# Engineering an antibody Fv against a DUF2004 domain-containing protein

The target is a DUF2004 domain-containing protein from a Verrucomicrobiaceae bacterium, possibly one domain of the full protein.

Target sequence: MSRKKTEIIRKRTQTALDAIKSAHGTRGDEYGATLFVSHHLQEIPGEYWEEHCKTATPTPAQVLGLLELRSDFDDDDDDFSSFDFTLPGEATDYVLCVTINDDGEVEDISMES

Starting Fv: VH: QVQLQQSGAELVKPGASVKISCKASGYTFTRYAMNWVKQRPGKGLEWIGQIFPLMGITNYNGKFKGKATLTADKSSSTAYMQFSSLTSEDSAVYFCARLNNFRYLPFDYWGQGTTLTVSS VL: DIQMTQTTSSLSASLGDRVSISCRASQDISGYLNWYQQKPDGTVKLLIHYASKLHSGVPSRFSGSGFGTDYSLTITNLEQEDIATYFCQQLGSYPFTFGAGTKLEIK

Computed backbone of the complex, before any changes:
Amino acid sequence: MSRKKTEIIRKRTQTALDAIKSAHGTRGDEYGATLFVSHHLQEIPGEYWEEHCKTATPTPAQVLGLLELRSDFDDDDDDFSSFDFTLPGEATDYVLCVTINDDGEVEDISMES
Amino acid sequence: QVQLQQSGAELVKPGASVKISCKASGYTFTRYAMNWVKQRPGKGLEWIGQIFPLMGITNYNGKFKGKATLTADKSSSTAYMQFSSLTSEDSAVYFCARLNNFRYLPFDYWGQGTTLTVSS
Amino acid sequence: DIQMTQTTSSLSASLGDRVSISCRASQDISGYLNWYQQKPDGTVKLLIHYASKLHSGVPSRFSGSGFGTDYSLTITNLEQEDIATYFCQQLGSYPFTFGAGTKLEIK
Repeated sequence: MSRKKTEIIRKRTQTALDAIKSAHGTRGDEYGATLFVSHHLQEIPGEYWEEHCKTATPTPAQVLGLLELRSDFDDDDDDFSSFDFTLPGEATDYVLCVTINDDGEVEDISMES
Repeated sequence: QVQLQQSGAELVKPGASVKISCKASGYTFTRYAMNWVKQRPGKGLEWIGQIFPLMGITNYNGKFKGKATLTADKSSSTAYMQFSSLTSEDSAVYFCARLNNFRYLPFDYWGQGTTLTVSS
Repeated sequence: DIQMTQTTSSLSASLGDRVSISCRASQDISGYLNWYQQKPDGTVKLLIHYASKLHSGVPSRFSGSGFGTDYSLTITNLEQEDIATYFCQQLGSYPFTFGAGTKLEIK
């Protein structure tokens, strides 16, 4: 992986995470990060949250702070347009997918399986 | 290319039921909520409700709650709207429309419409 | 429910003209306002989303403005293909609601 490609991925990963945090709780994010947080707070046992957040009742910010990049980019990738995030420890089959256009702007945040 | 292909026109009698389909192609069906809109001549457009296919979550306009039932079949990428106890007031063109569910909330792609005629 | 008012039900203009279509919400919708074009054959297409953002493939002679409760769609250099009915829609809160539409005819 070239240093240029690694830096693009790092920058876009942070752009995507910032967009997720900004979108959560907004009107237009009903089925994106907002649903991801509320669904998993409802379905995952408190023991998971105690282990990863040191509380059985984490805030949305604490849940989003656990997100890990799941996307796998190789040396042939020139696109870097789709970034999948999920919770650690294979706690869920769902991901948050962030799409980023050629100009480096976030176009979509969606919950996927 | 994103396409929403609706089932054909329906002519039915009062009191019957009907199920209108909307087949999606060109995108991941489960990522976007599907909406349904009613258009009667001279009455404008009315939002009926929406379904989020990933989890089957529905929201209805209270005016249509109990009248319309929204479902989705993930394996065929098809959304359905079923009406029961039809009356002449249900005669209209019905559209499906995809909601883009990031920040901007447009109905960015629409089906061609399905004409329903309820005639005694 | 949020009521959307398009006070002008029909509008007649000449080729090359500039027209504006207004839409008023009964309460603040914070820019969650779309404009749609319905052609005479019934086909519906998105023109503008979030009050002012032009949808991909829509000619730049279309523009939207407004925030809060008062919104407008502006069409410049009117063309024959612009014969249609124009609807605004709010998505600030459920249920989503539409204006009654403004029918544009070209002399």

Nothing here is measured: the structures are predicted, and every effect on binding is a judgment computed from how a prediction model scores the interface.

## CDR-H1 and CDR-H2

The first candidate combines H:Y32N, H:F52W, H:L54H and H:N59L. (H: and L: mark the heavy and light chains, target residues have no prefix, and each chain is numbered sequentially.) In the starting design, which serves as the template, H:Y32 hydrogen-bonds to D108 and H:N59 to Y31. H:F52 rests against Y31 and L35, and H:L54 against Y94, M111 and E112.

The candidate is far inferior by the score and yields no reliable binding geometry. Disturbing two hydrogen bonds and two nonpolar contacts at once may be too much, but no single substitution can be blamed.

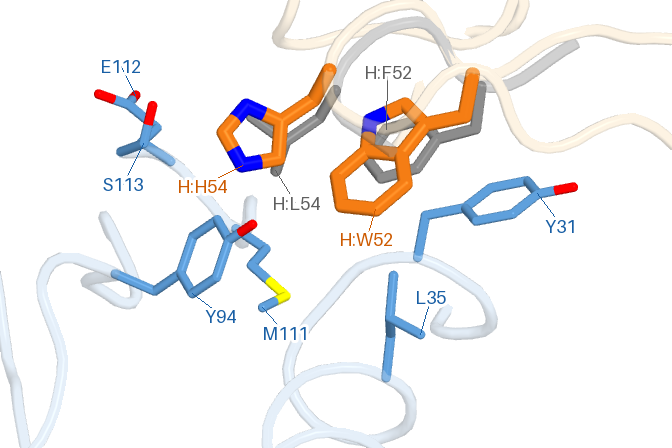
H:F52W and H:L54H near Y31, L35, Y94, M111 and E112, with the designs superimposed, old side chains in gray, new ones in orange and target residues in blue. Throughout, dashed lines are the polar contacts of just the one model drawn; only those that persist from model to model count as bonds in the text.

H:M55L replaces a methionine that lies among the helix residues L35 and H39, the loop residue Y94 and the strand residue M111. By the score this candidate is superior, and it becomes the template. Leucine keeps the first three contacts and gives up M111. Being branched and less flexible than methionine, it may fit this largely nonpolar patch with less loss of freedom.

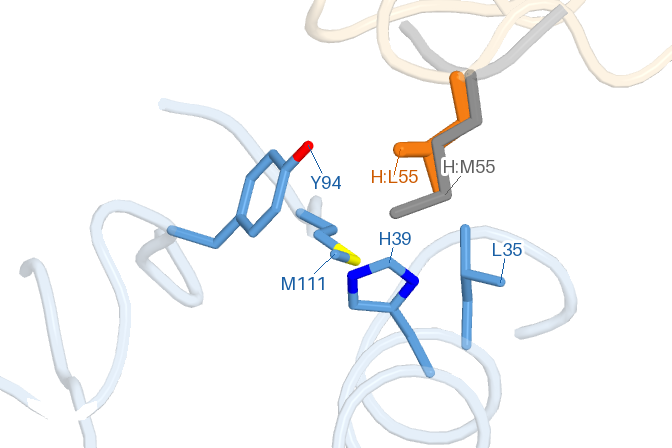
H:M55L with L35, H39, Y94 and M111.

H:A33P alters a small CDR-H1 residue that touches Y31. The score is about level with the template's, so the substitution is not kept. Proline touches Y31 too, and H:L55 now reaches M111. The position seems to accept a rigid ring without profiting from it.

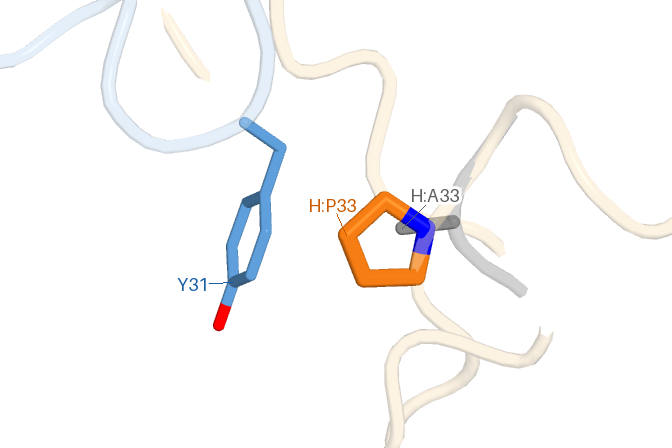
H:A33P beside Y31.

## Contacts around R27, Y31 and E112

L:Y32W enlarges the CDR-L1 aromatic that lies against R27. The candidate is comparable by the score, and the template stands. Tryptophan still meets R27, as expected of a ring beside an arginine, but R27 loses its backbone hydrogen bond with L:G92 and its contact with L:F96. Any benefit of the larger ring may be offset by these losses.

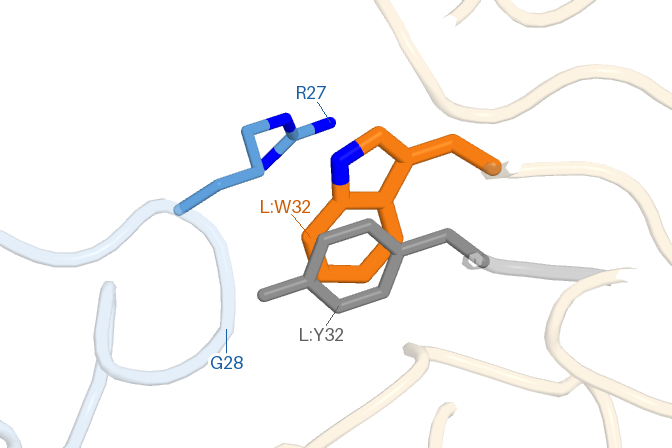
L:Y32W with R27 and G28.

The next candidate pairs L:Y32W, at that same R27 contact, with H:N101Q, which lengthens a CDR-H3 asparagine touching Y31. It proves far inferior by the score, and the model cannot place it with confidence. Since the tryptophan alone is neutral, the trouble probably lies with glutamine in this version of the loop or with the combination.

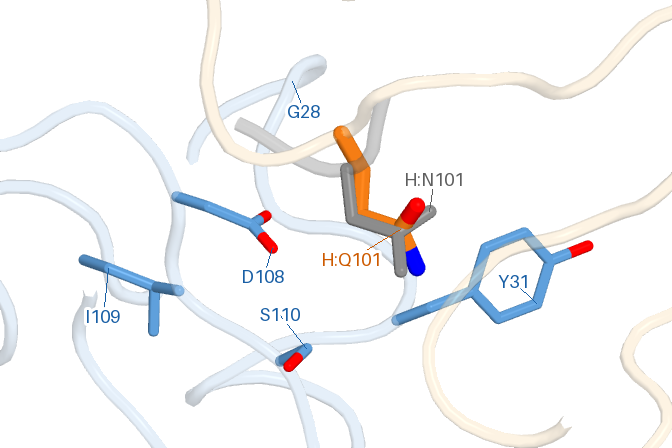
H:N101Q near G28, Y31, D108, I109 and S110, with the designs superimposed.

H:R31Y and H:L54F put aromatic rings along the target's strand. In the template, H:R31 forms salt bridges with D108 and E112 and a hydrogen bond with S110, while H:L54 sits against Y94, M111 and E112. The score marks the pair as far inferior, again without a dependable pose. Lost charge pairing and crowding at H:54 are both plausible causes, and this candidate cannot separate them.

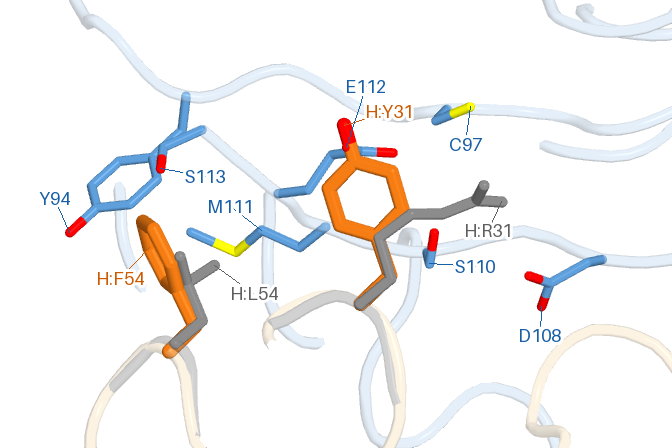
H:R31Y and H:L54F near Y94, D108, S110, M111 and E112, with the designs superimposed.

## CDR-H3

H:F102M removes a ring that spans the strand residues V106, E107, D108 and I109. The result is essentially unchanged by the score and is not carried forward. Methionine reaches only E107 and D108. The hydrogen bonds from H:Y32 to D108 and from L:G92 to R27 disappear, while H:L55 gains M111. The contacts do not explain why these losses cost so little.

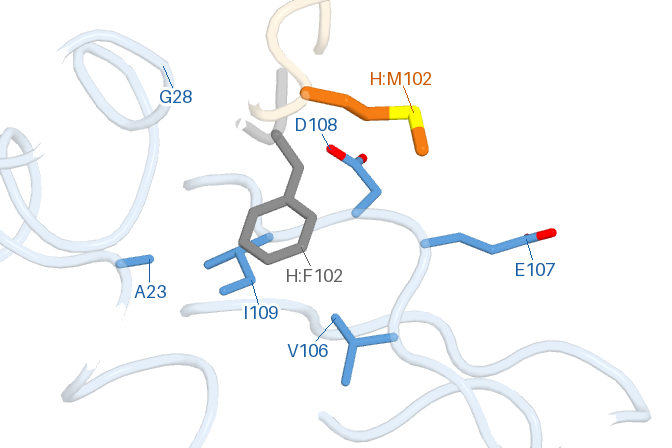
H:F102M with A23, G28 and V106 to I109.

H:N100K and H:F102Y come together. H:N100 only grazes E107 and D108, whereas H:F102 covers the stretch from V106 to I109. This candidate is far superior by the score, and both substitutions enter the template.

The contacts change little. Tyrosine covers the same stretch, lysine merely brushes E107, and H:R31 lies less closely against E112. A positive charge may complement this acidic strand even without a salt bridge, and a hydroxyl may suit its polar surroundings, but neither substitution can be credited alone.

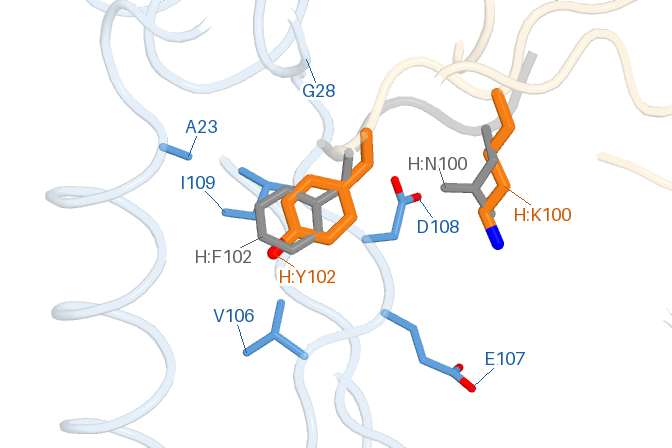
H:F102Y and H:N100K with A23, G28 and V106 to I109.

The following candidate carries H:A33P, H:N101Q, H:R103P and H:P106R. Both H:A33 and H:N101 touch Y31, H:R103 shares a backbone-to-backbone hydrogen bond with G28, and H:P106 has no consistent partner on the target. The score rates it superior, and all four substitutions pass into the template.

H:Q101 now lies along G28, D29 and Y31 and hydrogen-bonds to the backbone of E30 and Y31. H:P33 keeps its contact with Y31, H:P103 only skims G28, H:L105 leaves G28, and H:R106 makes no lasting contact. Glutamine's longer reach is an attractive explanation, yet the same substitution appeared earlier in a far inferior candidate. Its value probably depends on context, perhaps on a loop reshaped by the relocated proline.

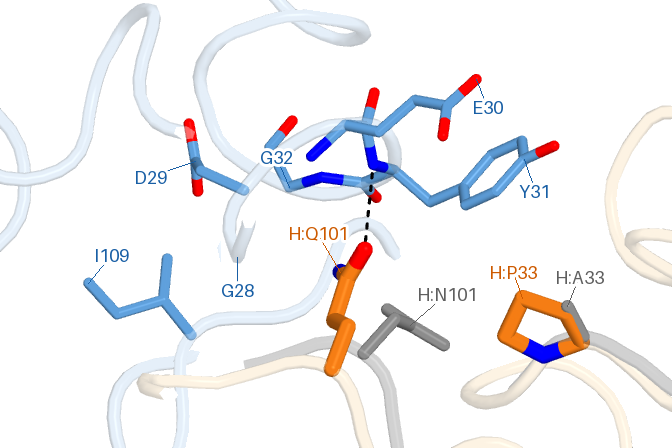
H:N101Q and H:A33P with G28 to G32 and I109.

## CDR-H2 and the residues around R27

H:L55G is combined with three CDR-L3 substitutions, L:L91K, L:S93T and L:F96L. H:L55 contacts L35, H39 and Y94. The backbone of L:L91 hydrogen-bonds to R27, which L:S93 and L:F96 touch only lightly. By the score the candidate is far inferior, and no credible pose emerges. Glycine would leave the nonpolar patch uncovered, and lysine would bring a positive charge near R27. Either could contribute, as could the other two changes.

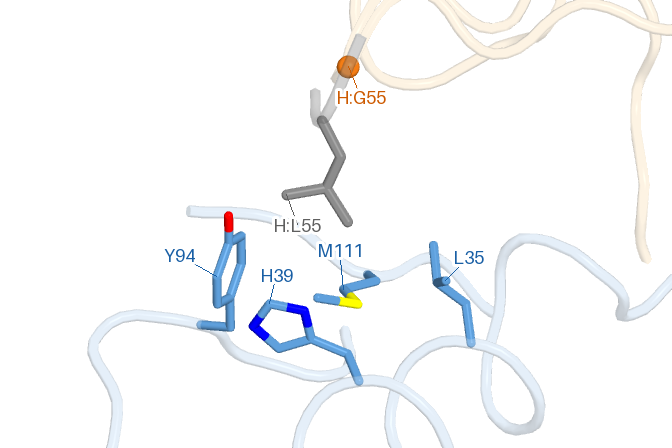
H:L55G near L35, H39, Y94 and M111, with the designs superimposed.

H:L105Q puts an amide in place of a CDR-H3 leucine that leans on R27. The score shows no real difference, and leucine stays. Glutamine preserves the contact and adds hydrogen bonds to R27, including its backbone. These may only repay the cost of taking the polar groups out of water.

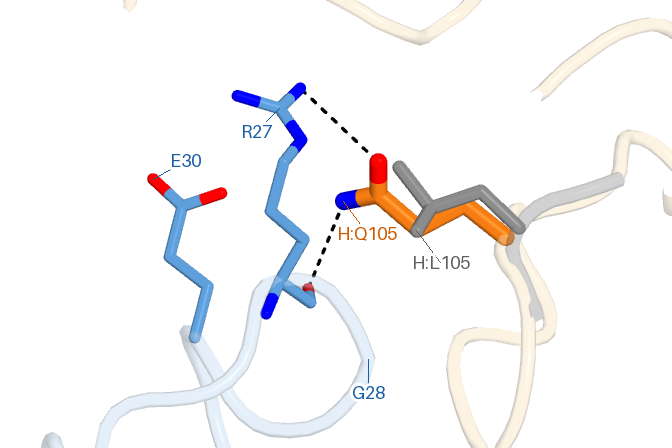
H:L105Q with R27, G28 and E30.

H:L54N and H:L105P affect two separate contacts, the first with Y94, M111 and E112 and the second with R27. This pair is far inferior by the score. The Fv adopts a different pose, in which H:N54 hydrogen-bonds to E47 and H:P105 meets T57. These contacts likely reflect loss of the original fit. All three candidates that replace H:L54 fare very poorly, which suggests that leucine matters, although each carries other changes.

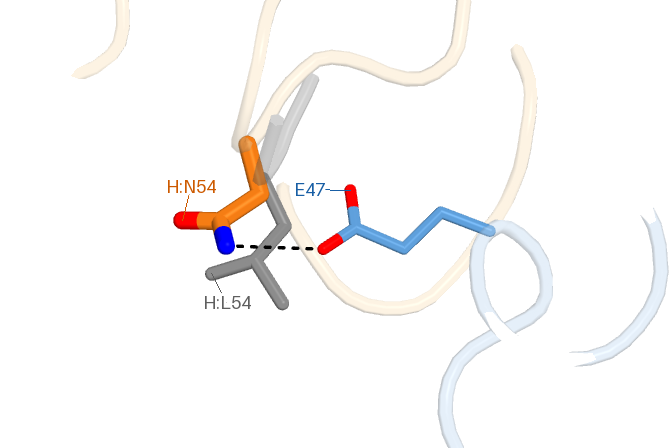
H:L54N and E47, with the designs superimposed.

L:L91D introduces an acid at a residue that hydrogen-bonds to R27 through its backbone. It is on a par with the template by the score and is set aside. The backbone bond persists and no salt bridge forms, so the side chain apparently contributes little to this contact.

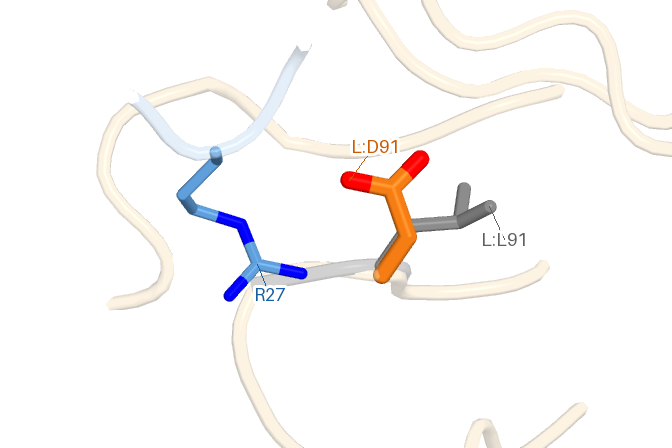
L:L91D beside R27.

L:Y94K replaces a CDR-L3 tyrosine that lies against E30 and hydrogen-bonds to it. The score rates the two as equivalent, and tyrosine is retained. Lysine forms a salt bridge with E30 and H:N59 gains a hydrogen bond to Y31, but L:L91 loses its bond to R27. One set of polar contacts seems to be traded for another of similar worth.

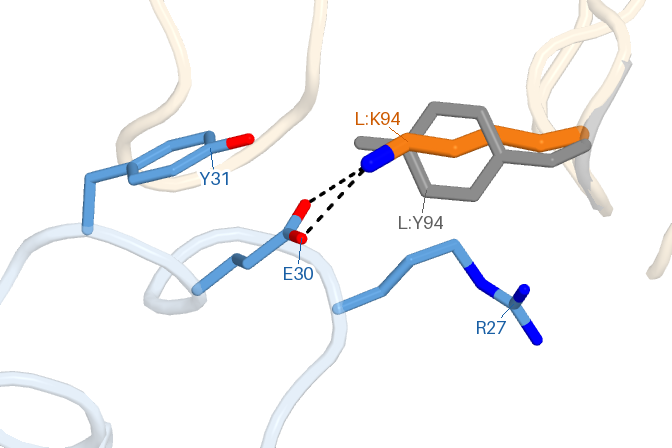
L:Y94K with R27, E30 and Y31.

H:L105V and L:S93K change a residue resting on R27 and another at its fringe. The candidate roughly ties by the score, leaving the template as it is. Valine still meets R27, while lysine finds no stable partner. L:F96 gains contact with R27, L:G92 loses its hydrogen bond there, and H:Y32 lies less closely against D108. As with glutamine, H:105 appears tolerant provided it still touches the arginine.

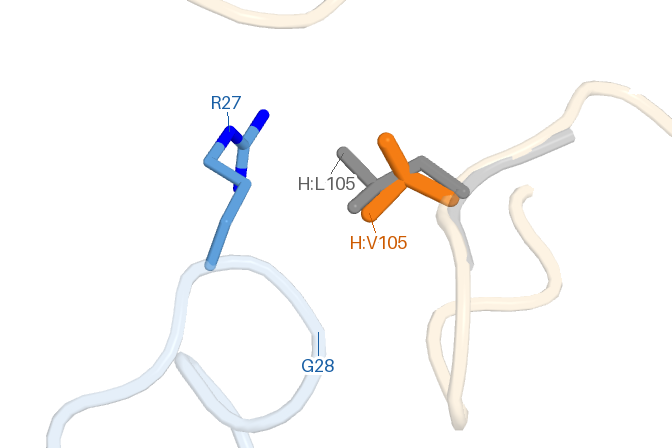
H:L105V with R27 and G28.

## The V106 to E112 strand and its neighbors

Four aromatic substitutions are tested together: H:R31Y, H:F52Y, H:Y102W and L:L91F. H:R31 contacts S110 and forms a salt bridge with E112, and H:F52 meets Y31 and L35. In this template H:Y102 covers A23 as well as V106 to I109, and L:L91 bonds to R27 through its backbone. The candidate is inferior by the score and is dropped.

Most contacts survive, and H:W102 even adds a hydrogen bond to the backbone of V106. However, H:Y31 offers E112 a neutral hydrogen bond in place of the salt bridge, and H:Q101 loses D29. The missing charge is a reasonable suspect, consistent with the earlier candidate containing H:R31Y, though neither isolates it.

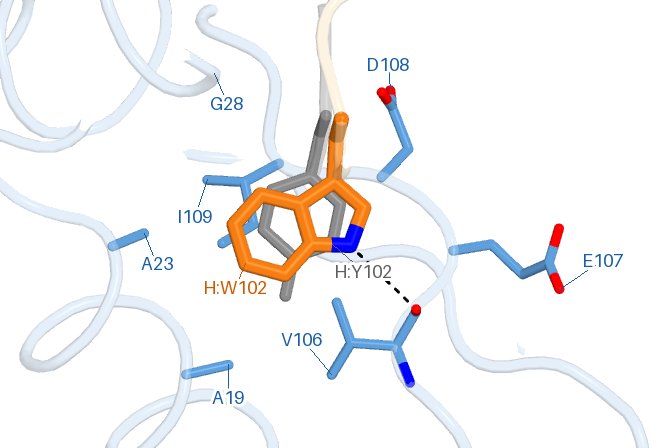
H:Y102W with A19, A23, G28 and V106 to I109.

H:Y32K replaces the CDR-H1 tyrosine that touches D108 and hydrogen-bonds to it. By the score the candidate is about equal, so the template is unchanged. Lysine forms a salt bridge with D108, which perhaps just compensates for the lost ring contact and hydrogen bond.

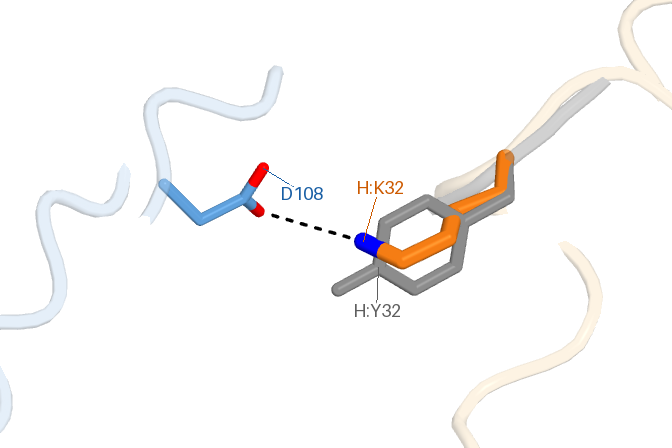
H:Y32K beside D108.

## What the predictions favor

The best design carries H:A33P, H:M55L, H:N100K, H:N101Q, H:F102Y, H:R103P and H:P106R, with the light chain unaltered. It is far superior to the starting Fv by the score, and its interface is predicted with confidence.

Final Fv: VH: QVQLQQSGAELVKPGASVKISCKASGYTFTRYPMNWVKQRPGKGLEWIGQIFPLLGITNYNGKFKGKATLTADKSSSTAYMQFSSLTSEDSAVYFCARLKQYPYLRFDYWGQGTTLTVSS VL: DIQMTQTTSSLSASLGDRVSISCRASQDISGYLNWYQQKPDGTVKLLIHYASKLHSGVPSRFSGSGFGTDYSLTITNLEQEDIATYFCQQLGSYPFTFGAGTKLEIK

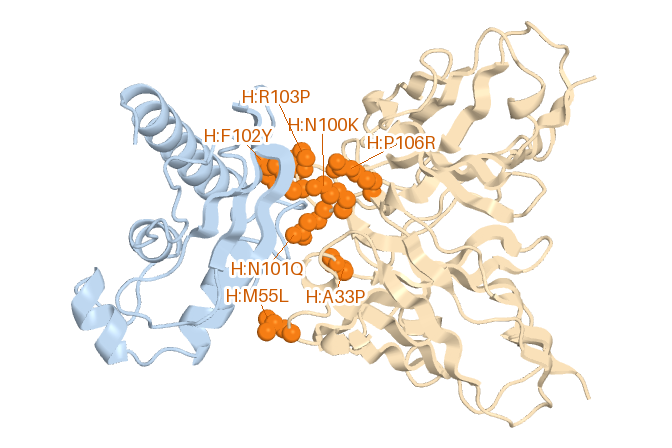
The whole final complex, with the target in pale blue, the binder in pale orange and side chains that differ from the start as orange spheres.

At the patch formed by L35, H39, Y94 and M111, the predictions favor moderately sized nonpolar side chains: leucine at H:54 and H:55, supported by H:F52 and H:I57. Leucine at H:55 is the only improvement traced to a single substitution.

Along the acidic strand, they favor arginine at H:31 for E112, tyrosine or lysine at H:32 for D108, and the pairing of H:K100 with H:Y102, whose ring covers A23 and V106 to I109.

The loop from R27 to Y31 is held by both chains. H:Q101 bonds to its backbone when accompanied by H:P33, H:P103 and H:R106, and H:Q50 bonds to Y31. E30 accepts tyrosine or lysine at L:94. R27 takes an aromatic at L:32, leucine, valine or glutamine at H:105, and backbone hydrogen bonds from L:91 and L:92.

The changes to avoid, on evidence from combined substitutions only, are replacing H:L54, reducing H:55 to glycine and removing the charge at H:31. Adding a hydrogen bond or salt bridge at an existing contact does not by itself improve predicted binding in these candidates, so each new interaction should be weighed against what it displaces.